# Nanobody mutants against a bacterial cold-shock protein

The target is a bacterial cold-shock protein: MSTGTVKFFSETKGFGFITPSEGKDLFFHVSQIQGHEPRDGDKVEFEVGESQKGPCAINVQVVD

Starting nanobody (VHH), numbered sequentially like the target: ELQLVESGGGLVQAGGSLTVSCAASGRLDEYYDVGWSRQAPGKERELVAGIYGEDIKYYADTVKGRFTISRDNAKNTLYLQMNSLKPEDTAMYYCAAFKFRSSSSISEYWGQGTQVTVSG

Modelled complex:
Amino acid sequence: MSTGTVKFFSETKGFGFITPSEGKDLFFHVSQIQGHEPRDGDKVEFEVGESQKGPCAINVQVVD
Amino acid sequence: ELQLVESGGGLVQAGGSLTVSCAASGRLDEYYDVGWSRQAPGKERELVAGIYGEDIKYYADTVKGRFTISRDNAKNTLYLQMNSLKPEDTAMYYCAAFKFRSSSSISEYWGQGTQVTVSG
């Protein structure tokens, strides 16, 4: 389990990026959102997954 | 420069089916995320379906179970099979492709749209 802040999320385009507490920004696809959709600047918990394009965020959940 | 051209739209009766296609001018390999969005008159564009990475698919709740997205990489073509169509599915349907190198370096490509009209 990792934490970070949503850099941006575009509902219309179906993706966003997370700035994690440590490391490089991580891509996430809308299919990986748990619960309500994140907004820019939201704090999130997530897992680091692998894609053909490199590391990505999966199981992304907004936290308070 | 990638160009996307949609086709296959038209007029269809409620309950009917239609497939729209999106032909790409170049290779749509696994480094592109691709999808379909739609915009009805007076409404904002909404994401309908997408393919992330090689084969992870997403569908908006309003179309789950009725629409199927697929792509044929050999033909550089993206498809949206629409079944059980409703009048509220009436919209201009746009295909899109996105290629990412970083959170600050994103190439995005959109087609011109194809009109789908569902009459009741």

All structures and effects on binding described here come from a structure prediction model, not from laboratory experiments.

Mutant 1. F100Y is predicted to be neutral. In the parent sequence, meaning the best design so far, Phe100 of the binder's CDR3 lies against the target's aromatic Phe15, Phe17 and Phe27. Tyrosine keeps these contacts and also reaches target Lys53, so the site appears to have room for a hydroxyl on the ring. The mutation is not carried forward.

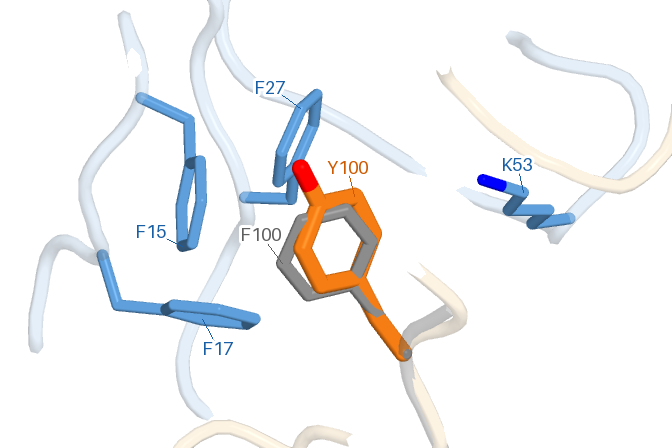
F100Y with the old side chain in gray, the new one in orange, and target Phe15, Phe17, Phe27 and Lys53 in blue. The close-ups each come from a single predicted structure, whose polar contacts are dashed; the text counts only contacts that most of the models share.

Mutant 2. F98L/F100M scores below the parent sequence and is dropped. It removes two CDR3 rings: Phe98, which rests on target Lys13 and Phe15, and Phe100, which covers the target's phenylalanine cluster. The mutant cannot be placed reliably on the target. Leucine and methionine are hydrophobic but may match an aromatic surface less well than flat rings do, although their separate effects are not resolved here.

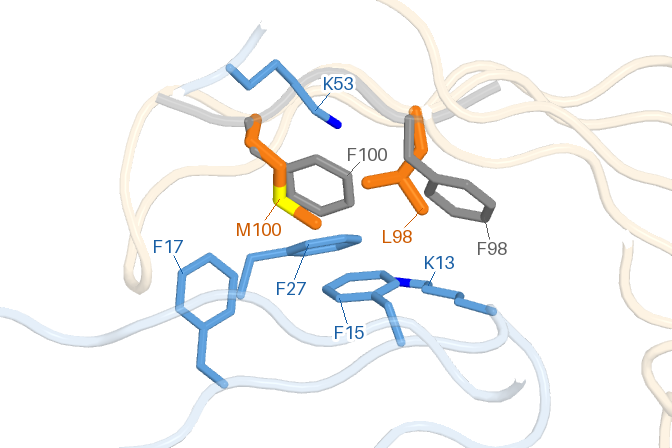
F98L/F100M with target Lys13, Phe15, Phe17, Phe27 and Lys53.

Mutant 3. With D33R, predicted binding is reduced. Asp33 in the binder's CDR1 forms a salt bridge with target Lys53, and arginine substitutes a longer side chain of the same charge as that lysine. No dependable complex is obtained, so repulsion and crowding are only possible explanations. The parent sequence stays.

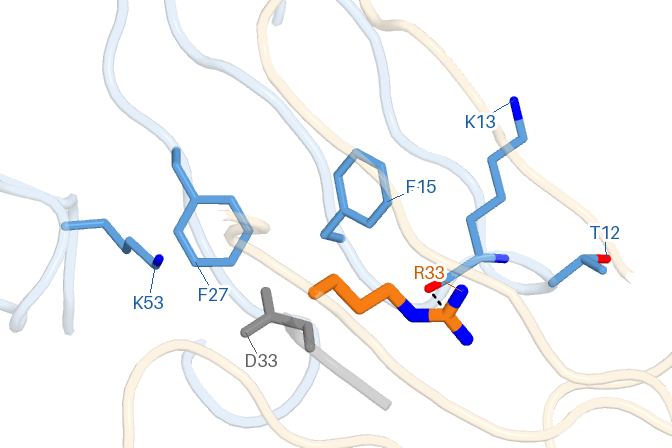
D33R with target Thr12, Lys13, Phe15, Phe27 and Lys53.

Mutant 4. S103Y is predicted to be tolerated, without a gain. Ser103 in CDR3 hydrogen bonds to target Lys7 and Asp25 and sits against Phe17. Tyrosine stays in contact with Phe17 and Asp25 but gives up the hydrogen bonds. Elsewhere, binder Arg45 gains a backbone hydrogen bond to target Thr12, binder Trp110 meets the same threonine, and binder Tyr52 reaches target Gly14. These gains and losses may cancel, and serine is retained.

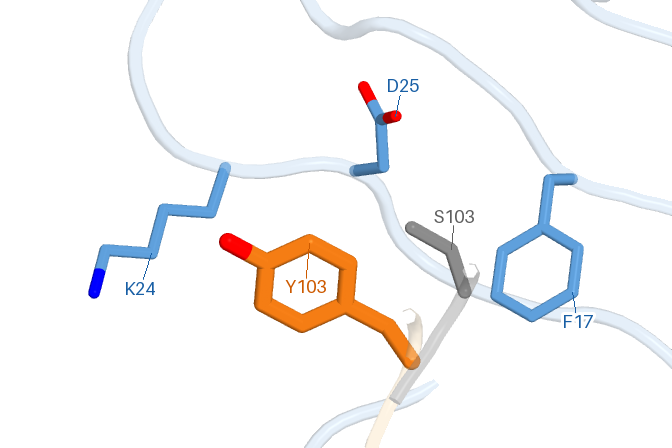
S103Y with target Phe17, Lys24 and Asp25, the old binder superimposed on the new pose.

Mutant 5. Y31H/S102H/S104E is predicted to bind worse and is set aside. In the parent sequence, Tyr31 lies against target Gln52 and Lys53, Ser102 grazes target Phe17, and Ser104 hydrogen bonds to target Lys7. Glutamate could in principle pair with Lys7, but the mutant has no trustworthy pose in which to check this, and the loss cannot be assigned to any one mutation.

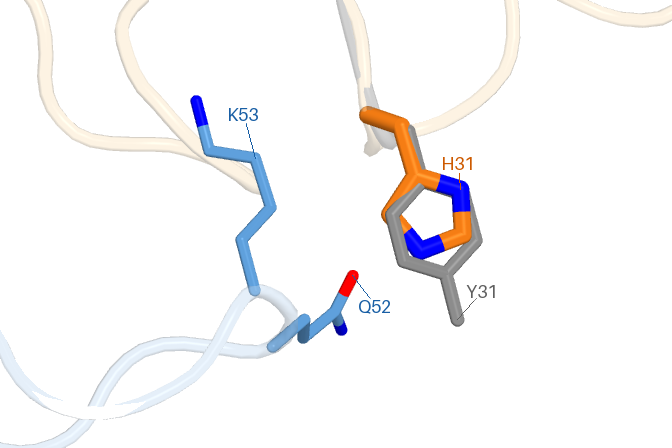
Y31H with target Gln52 and Lys53, the mutant superimposed on the earlier design's pose.

Mutant 6. Y31F/S102D leaves predicted binding unchanged. Binder Phe31 keeps only a light contact with target Lys53, and Asp102 skims target Phe17 as serine did. The CDR1 contacts rearrange: Asp29 gains a backbone hydrogen bond to target Lys53, while binder Tyr32 meets target Phe27 and hydrogen bonds to target Ser51. In exchange, the binder loses the Asp33 salt bridge, the contact of Glu30 with target Gln52, and that of Phe100 with target Phe15. The two arrangements seem comparable, and neither mutation is kept.

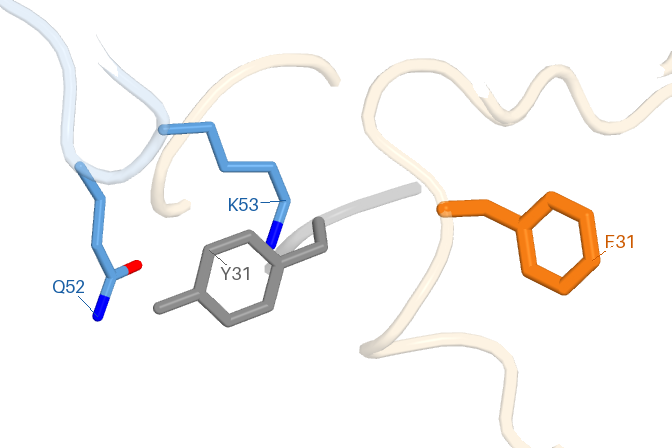
Y31F with target Gln52 and Lys53.

Mutant 7. D33W is predicted to be damaging. Tryptophan cannot replace the salt bridge from binder Asp33 to target Lys53, and the mutant's position on the target is uncertain. Together with D33R, this suggests that a large side chain fits poorly here, though both mutations also remove the negative charge. The parent sequence is unchanged.

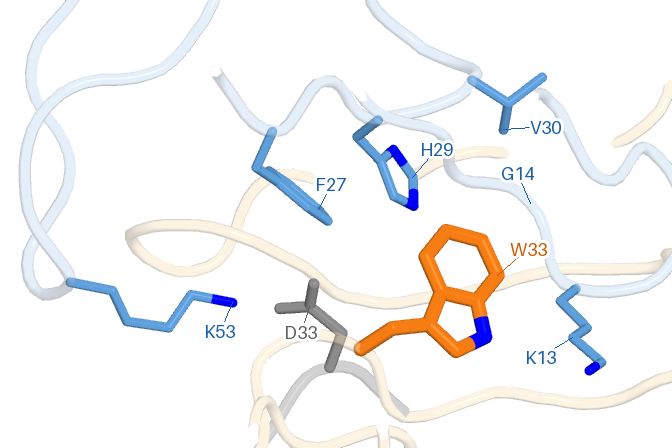
D33W overlaid on the earlier design's pose, with target Lys13, Gly14, Phe27, His29, Val30 and Lys53.

Mutant 8. S102I scores below the parent sequence and is not adopted. Binder Ser102 has only a glancing contact with target Phe17, and the mutant yields no reliable complex, so the contacts do not explain the result. A branched hydrophobic residue may disturb the shape of CDR3 at a position that accepted polar aspartate in mutant 6.

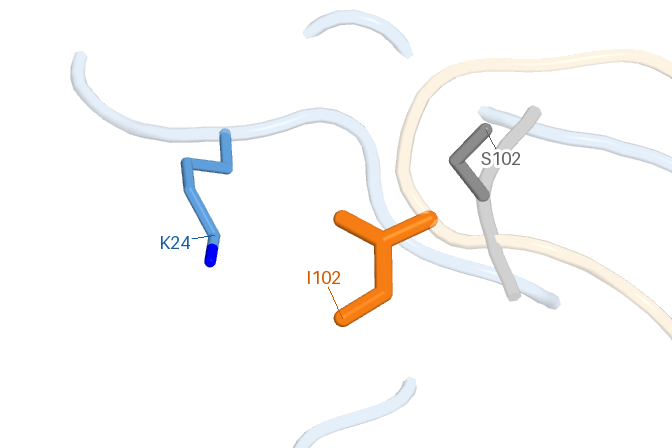
S102I overlaid on the earlier design's pose, with target Lys24.

Mutant 9. F100L is predicted to be deleterious and is discarded. Without the binder ring that contacts target Phe15, Phe17 and Phe27, no convincing pose emerges. Because tyrosine is tolerated here and leucine is not, the position probably needs an aromatic ring, which can meet other rings edge-on or stacked, and hydrophobicity alone seems insufficient.

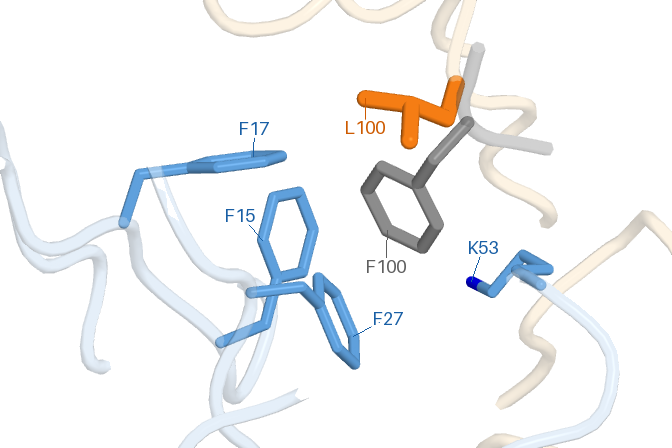
F100L with target Phe15, Phe17, Phe27 and Lys53.

Mutant 10. Y52W/S104D is predicted to bind better. In CDR2, Tyr52 contacts target His29, and the larger tryptophan extends this to target Val30 and Ser31. In CDR3, Asp104 turns the serine's hydrogen bond with target Lys7 into a salt bridge. Broader packing and charge pairing could both help, and this mutant does not separate them. Both mutations enter the parent sequence.

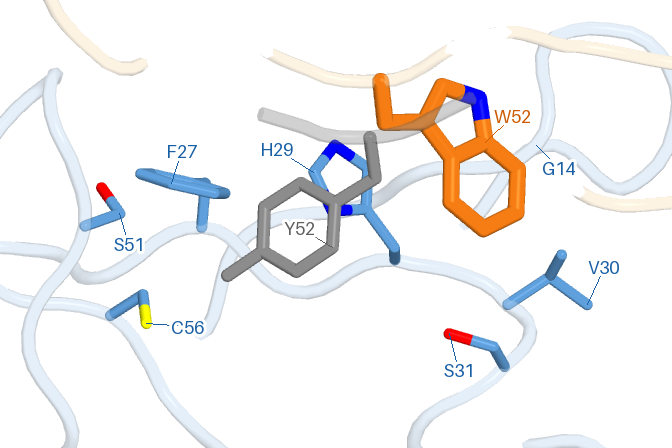
Y52W with nearby target residues, including Phe27, His29, Val30 and Ser31.

Mutant 11. E54N/F100Y/D104Q reduces predicted binding relative to the new parent sequence and is dropped. It alters binder Glu54, which hydrogen bonds to target Gln52, binder Phe100, now against target Phe15, Phe17 and Lys53, and binder Asp104, the partner of target Lys7. The new contacts cannot be modelled with confidence. F100Y alone was neutral on the starting design, so removal of one or both acidic side chains is the likelier cause.

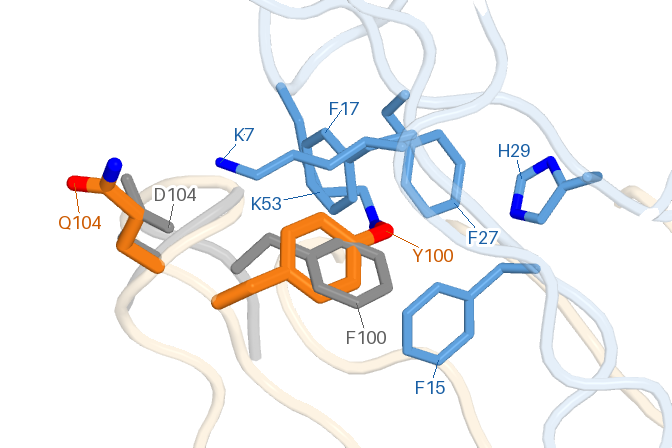
F100Y and D104Q with target Lys7, Phe15, Phe17, Phe27, His29 and Lys53.

Mutant 12. For Y31S, predicted binding is unchanged. Binder Tyr31 now only brushes target Gln52 and Lys53, and serine retains a marginal contact with Lys53. Binder Asp33 also stops packing against target His29. Losing a whole ring at no evident cost suggests that position 31 contributes little. The parent sequence keeps tyrosine.

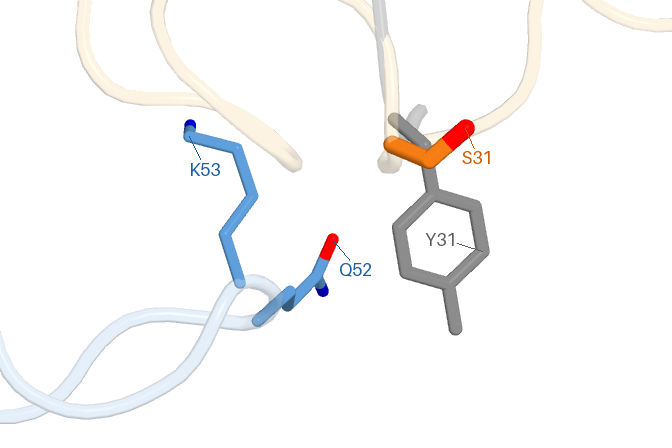
Y31S with target Gln52 and Lys53.

Mutant 13. Y58V/F98L is predicted to be severely damaging and is rejected. Binder Tyr58 rests on target Val30, and binder Phe98 on target Lys13 and Phe15. With smaller aliphatic residues at both sites, perhaps too short to fill them, no well-defined complex is found. F98L also appears in mutant 2, which makes it a suspect, but neither mutant isolates it.

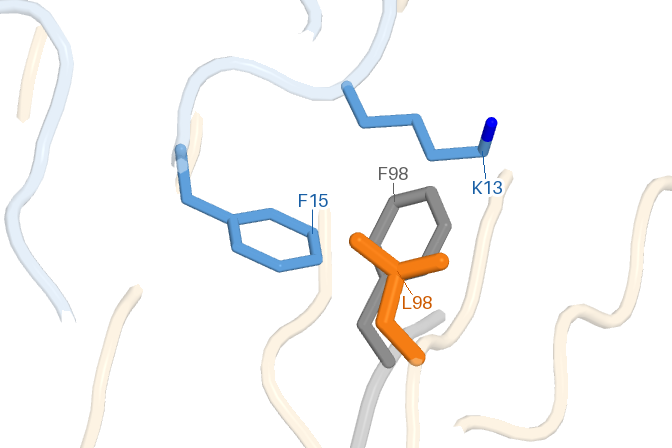
F98L with target Lys13 and Phe15.

Mutant 14. S102I, this time on the parent sequence carrying Y52W/S104D, is again predicted to bind worse. Binder Ser102 still makes minimal contact with target Phe17, and the mutant again lacks a reliable pose. The repeat is consistent with an effect on the loop itself, which the contacts cannot confirm. Serine stays.

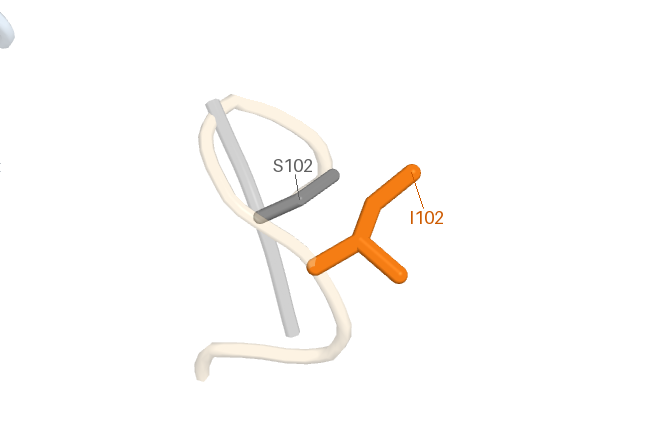
S102I, with no target residue close enough to be drawn.

Mutant 15. W52T scores about level with the parent sequence, which is retained. Threonine still contacts target His29 but no longer reaches Val30 or Ser31. Binder Asp33 loses its hydrogen bond and packing with His29, while binder Glu54 meets target Ser51 and shifts its hydrogen bond to the backbone of target Gln52. The large ring thus seems dispensable, hinting that S104D supplies much of the gain in mutant 10.

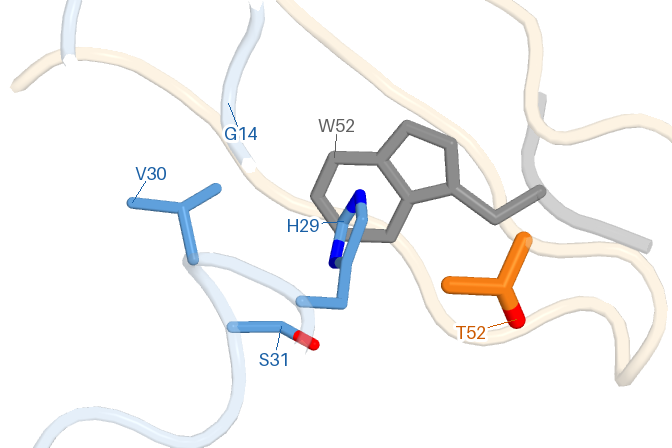
W52T with target Gly14, His29, Val30 and Ser31.

Mutant 16. E54D/I106Y is predicted to be deleterious. In the parent sequence, Glu54 hydrogen bonds to target Gln52, and Ile106 nestles against target Phe8, Phe15 and Phe17. Aspartate may be too short for the first role, or tyrosine too bulky for the second, but the mutant's placement is too uncertain to tell. Neither is kept.

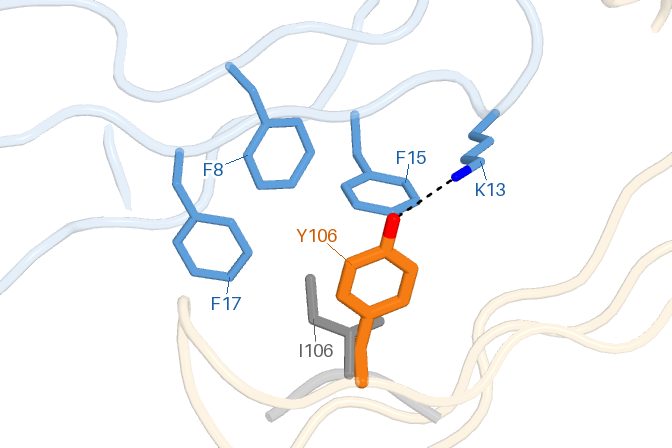
I106Y with target Phe8, Lys13, Phe15 and Phe17.

Mutant 17. D33V is predicted to be strongly advantageous and joins the parent sequence. Binder Asp33 has a salt bridge to target Lys53 and both hydrogen bonds to and lies against target His29. Valine gives up the polar interactions and sits against target Phe15, Phe27 and His29. Binder Tyr32 now contacts target Lys53 as Phe100 leaves it, binder Trp52 trades target Val30 and Ser31 for Phe27, and framework Ser37 regains a hydrogen bond to the backbone of target Thr12. A compact nonpolar residue probably suits this aromatic surface better than a carboxylate that must shed water to approach it. Since the salt bridge is expendable, the losses with D33R and D33W more likely reflect bulk and, for arginine, positive charge.

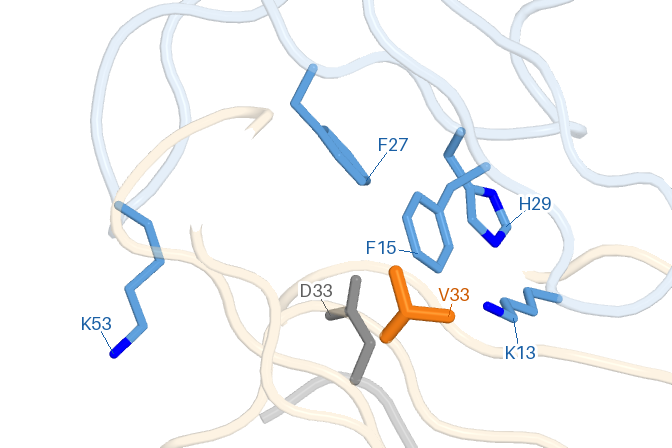
D33V with target Lys13, Phe15, Phe27, His29 and Lys53.

Mutant 18. With E30S/K99D/F100Y, predicted binding is improved, and all three mutations are kept. Binder Lys99 has no persistent target contact, whereas Asp99 forms a salt bridge with target Lys53. Binder Tyr100 leaves target Phe15, stays on Phe17 and Phe27, and adds packing and a backbone hydrogen bond with Lys53. Binder Ser30 loses the faint contact Glu30 had with that lysine, and framework Arg45 gains a backbone hydrogen bond to target Thr12. Giving Lys53 a new acidic partner is a plausible source of the gain, but K99D is not tested alone.

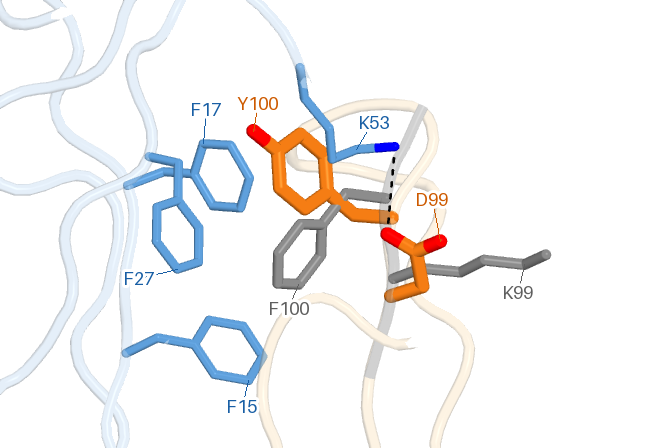
K99D and F100Y with target Phe15, Phe17, Phe27 and Lys53.

The best design overall is mutant 18, which carries E30S/D33V/Y52W/K99D/F100Y/S104D. It is predicted to bind far better than the starting nanobody, and its interface is modelled with confidence.

Final sequence: ELQLVESGGGLVQAGGSLTVSCAASGRLDSYYVVGWSRQAPGKERELVAGIWGEDIKYYADTVKGRFTISRDNAKNTLYLQMNSLKPEDTAMYYCAAFDYRSSDSISEYWGQGTQVTVSG

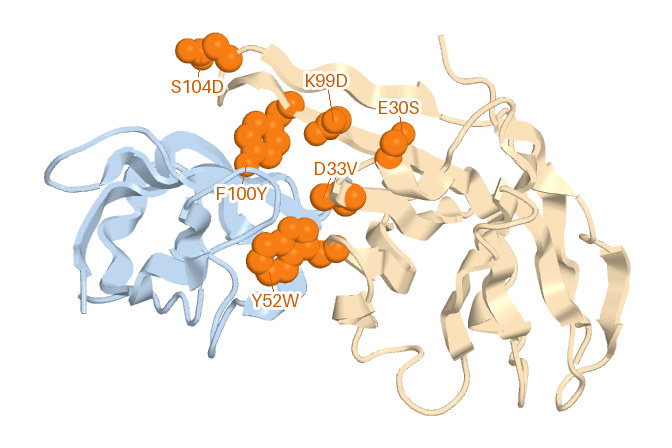
The whole final complex, with the target in pale blue, the binder in pale orange, and side chains that differ from the start as orange spheres.

The predictions favor a binder that covers the target's exposed Phe8, Phe15, Phe17, Phe27 and His29 with nonpolar side chains of suitable size. The clearest preferences are compact valine at binder position 33 and an aromatic ring at 100. Binder Phe98 and Ile106 complete this cover, with Tyr58 on target Val30 and Ser31, although the evidence for keeping these three comes from combined mutations. Binder position 52 accepts either tryptophan or threonine against target His29, and position 31 appears to matter little.

Around this patch, the predictions favor acidic partners for the target's lysines: binder Asp104 for Lys7, Glu108 for Lys13 and Asp99 for Lys53. Binder Ser103 adds hydrogen bonds to target Lys7 and Asp25, though tyrosine is tolerated there. Binder Tyr32 spans target Phe27 and the loop from Ser51 to Lys53, and framework Ser37, Arg45, Leu47 and Trp110 surround target Thr12. The roles of Tyr32, Glu108 and these framework residues rest on modelled contacts alone.

The binder changes to avoid, according to the predictions, are bulky residues at 33, an aliphatic replacement for the ring at 100, and isoleucine at 102. Less certainly, they also disfavor losing the rings at 58 and 98, enlarging Ile106, shortening Glu54 or removing the charge at 104.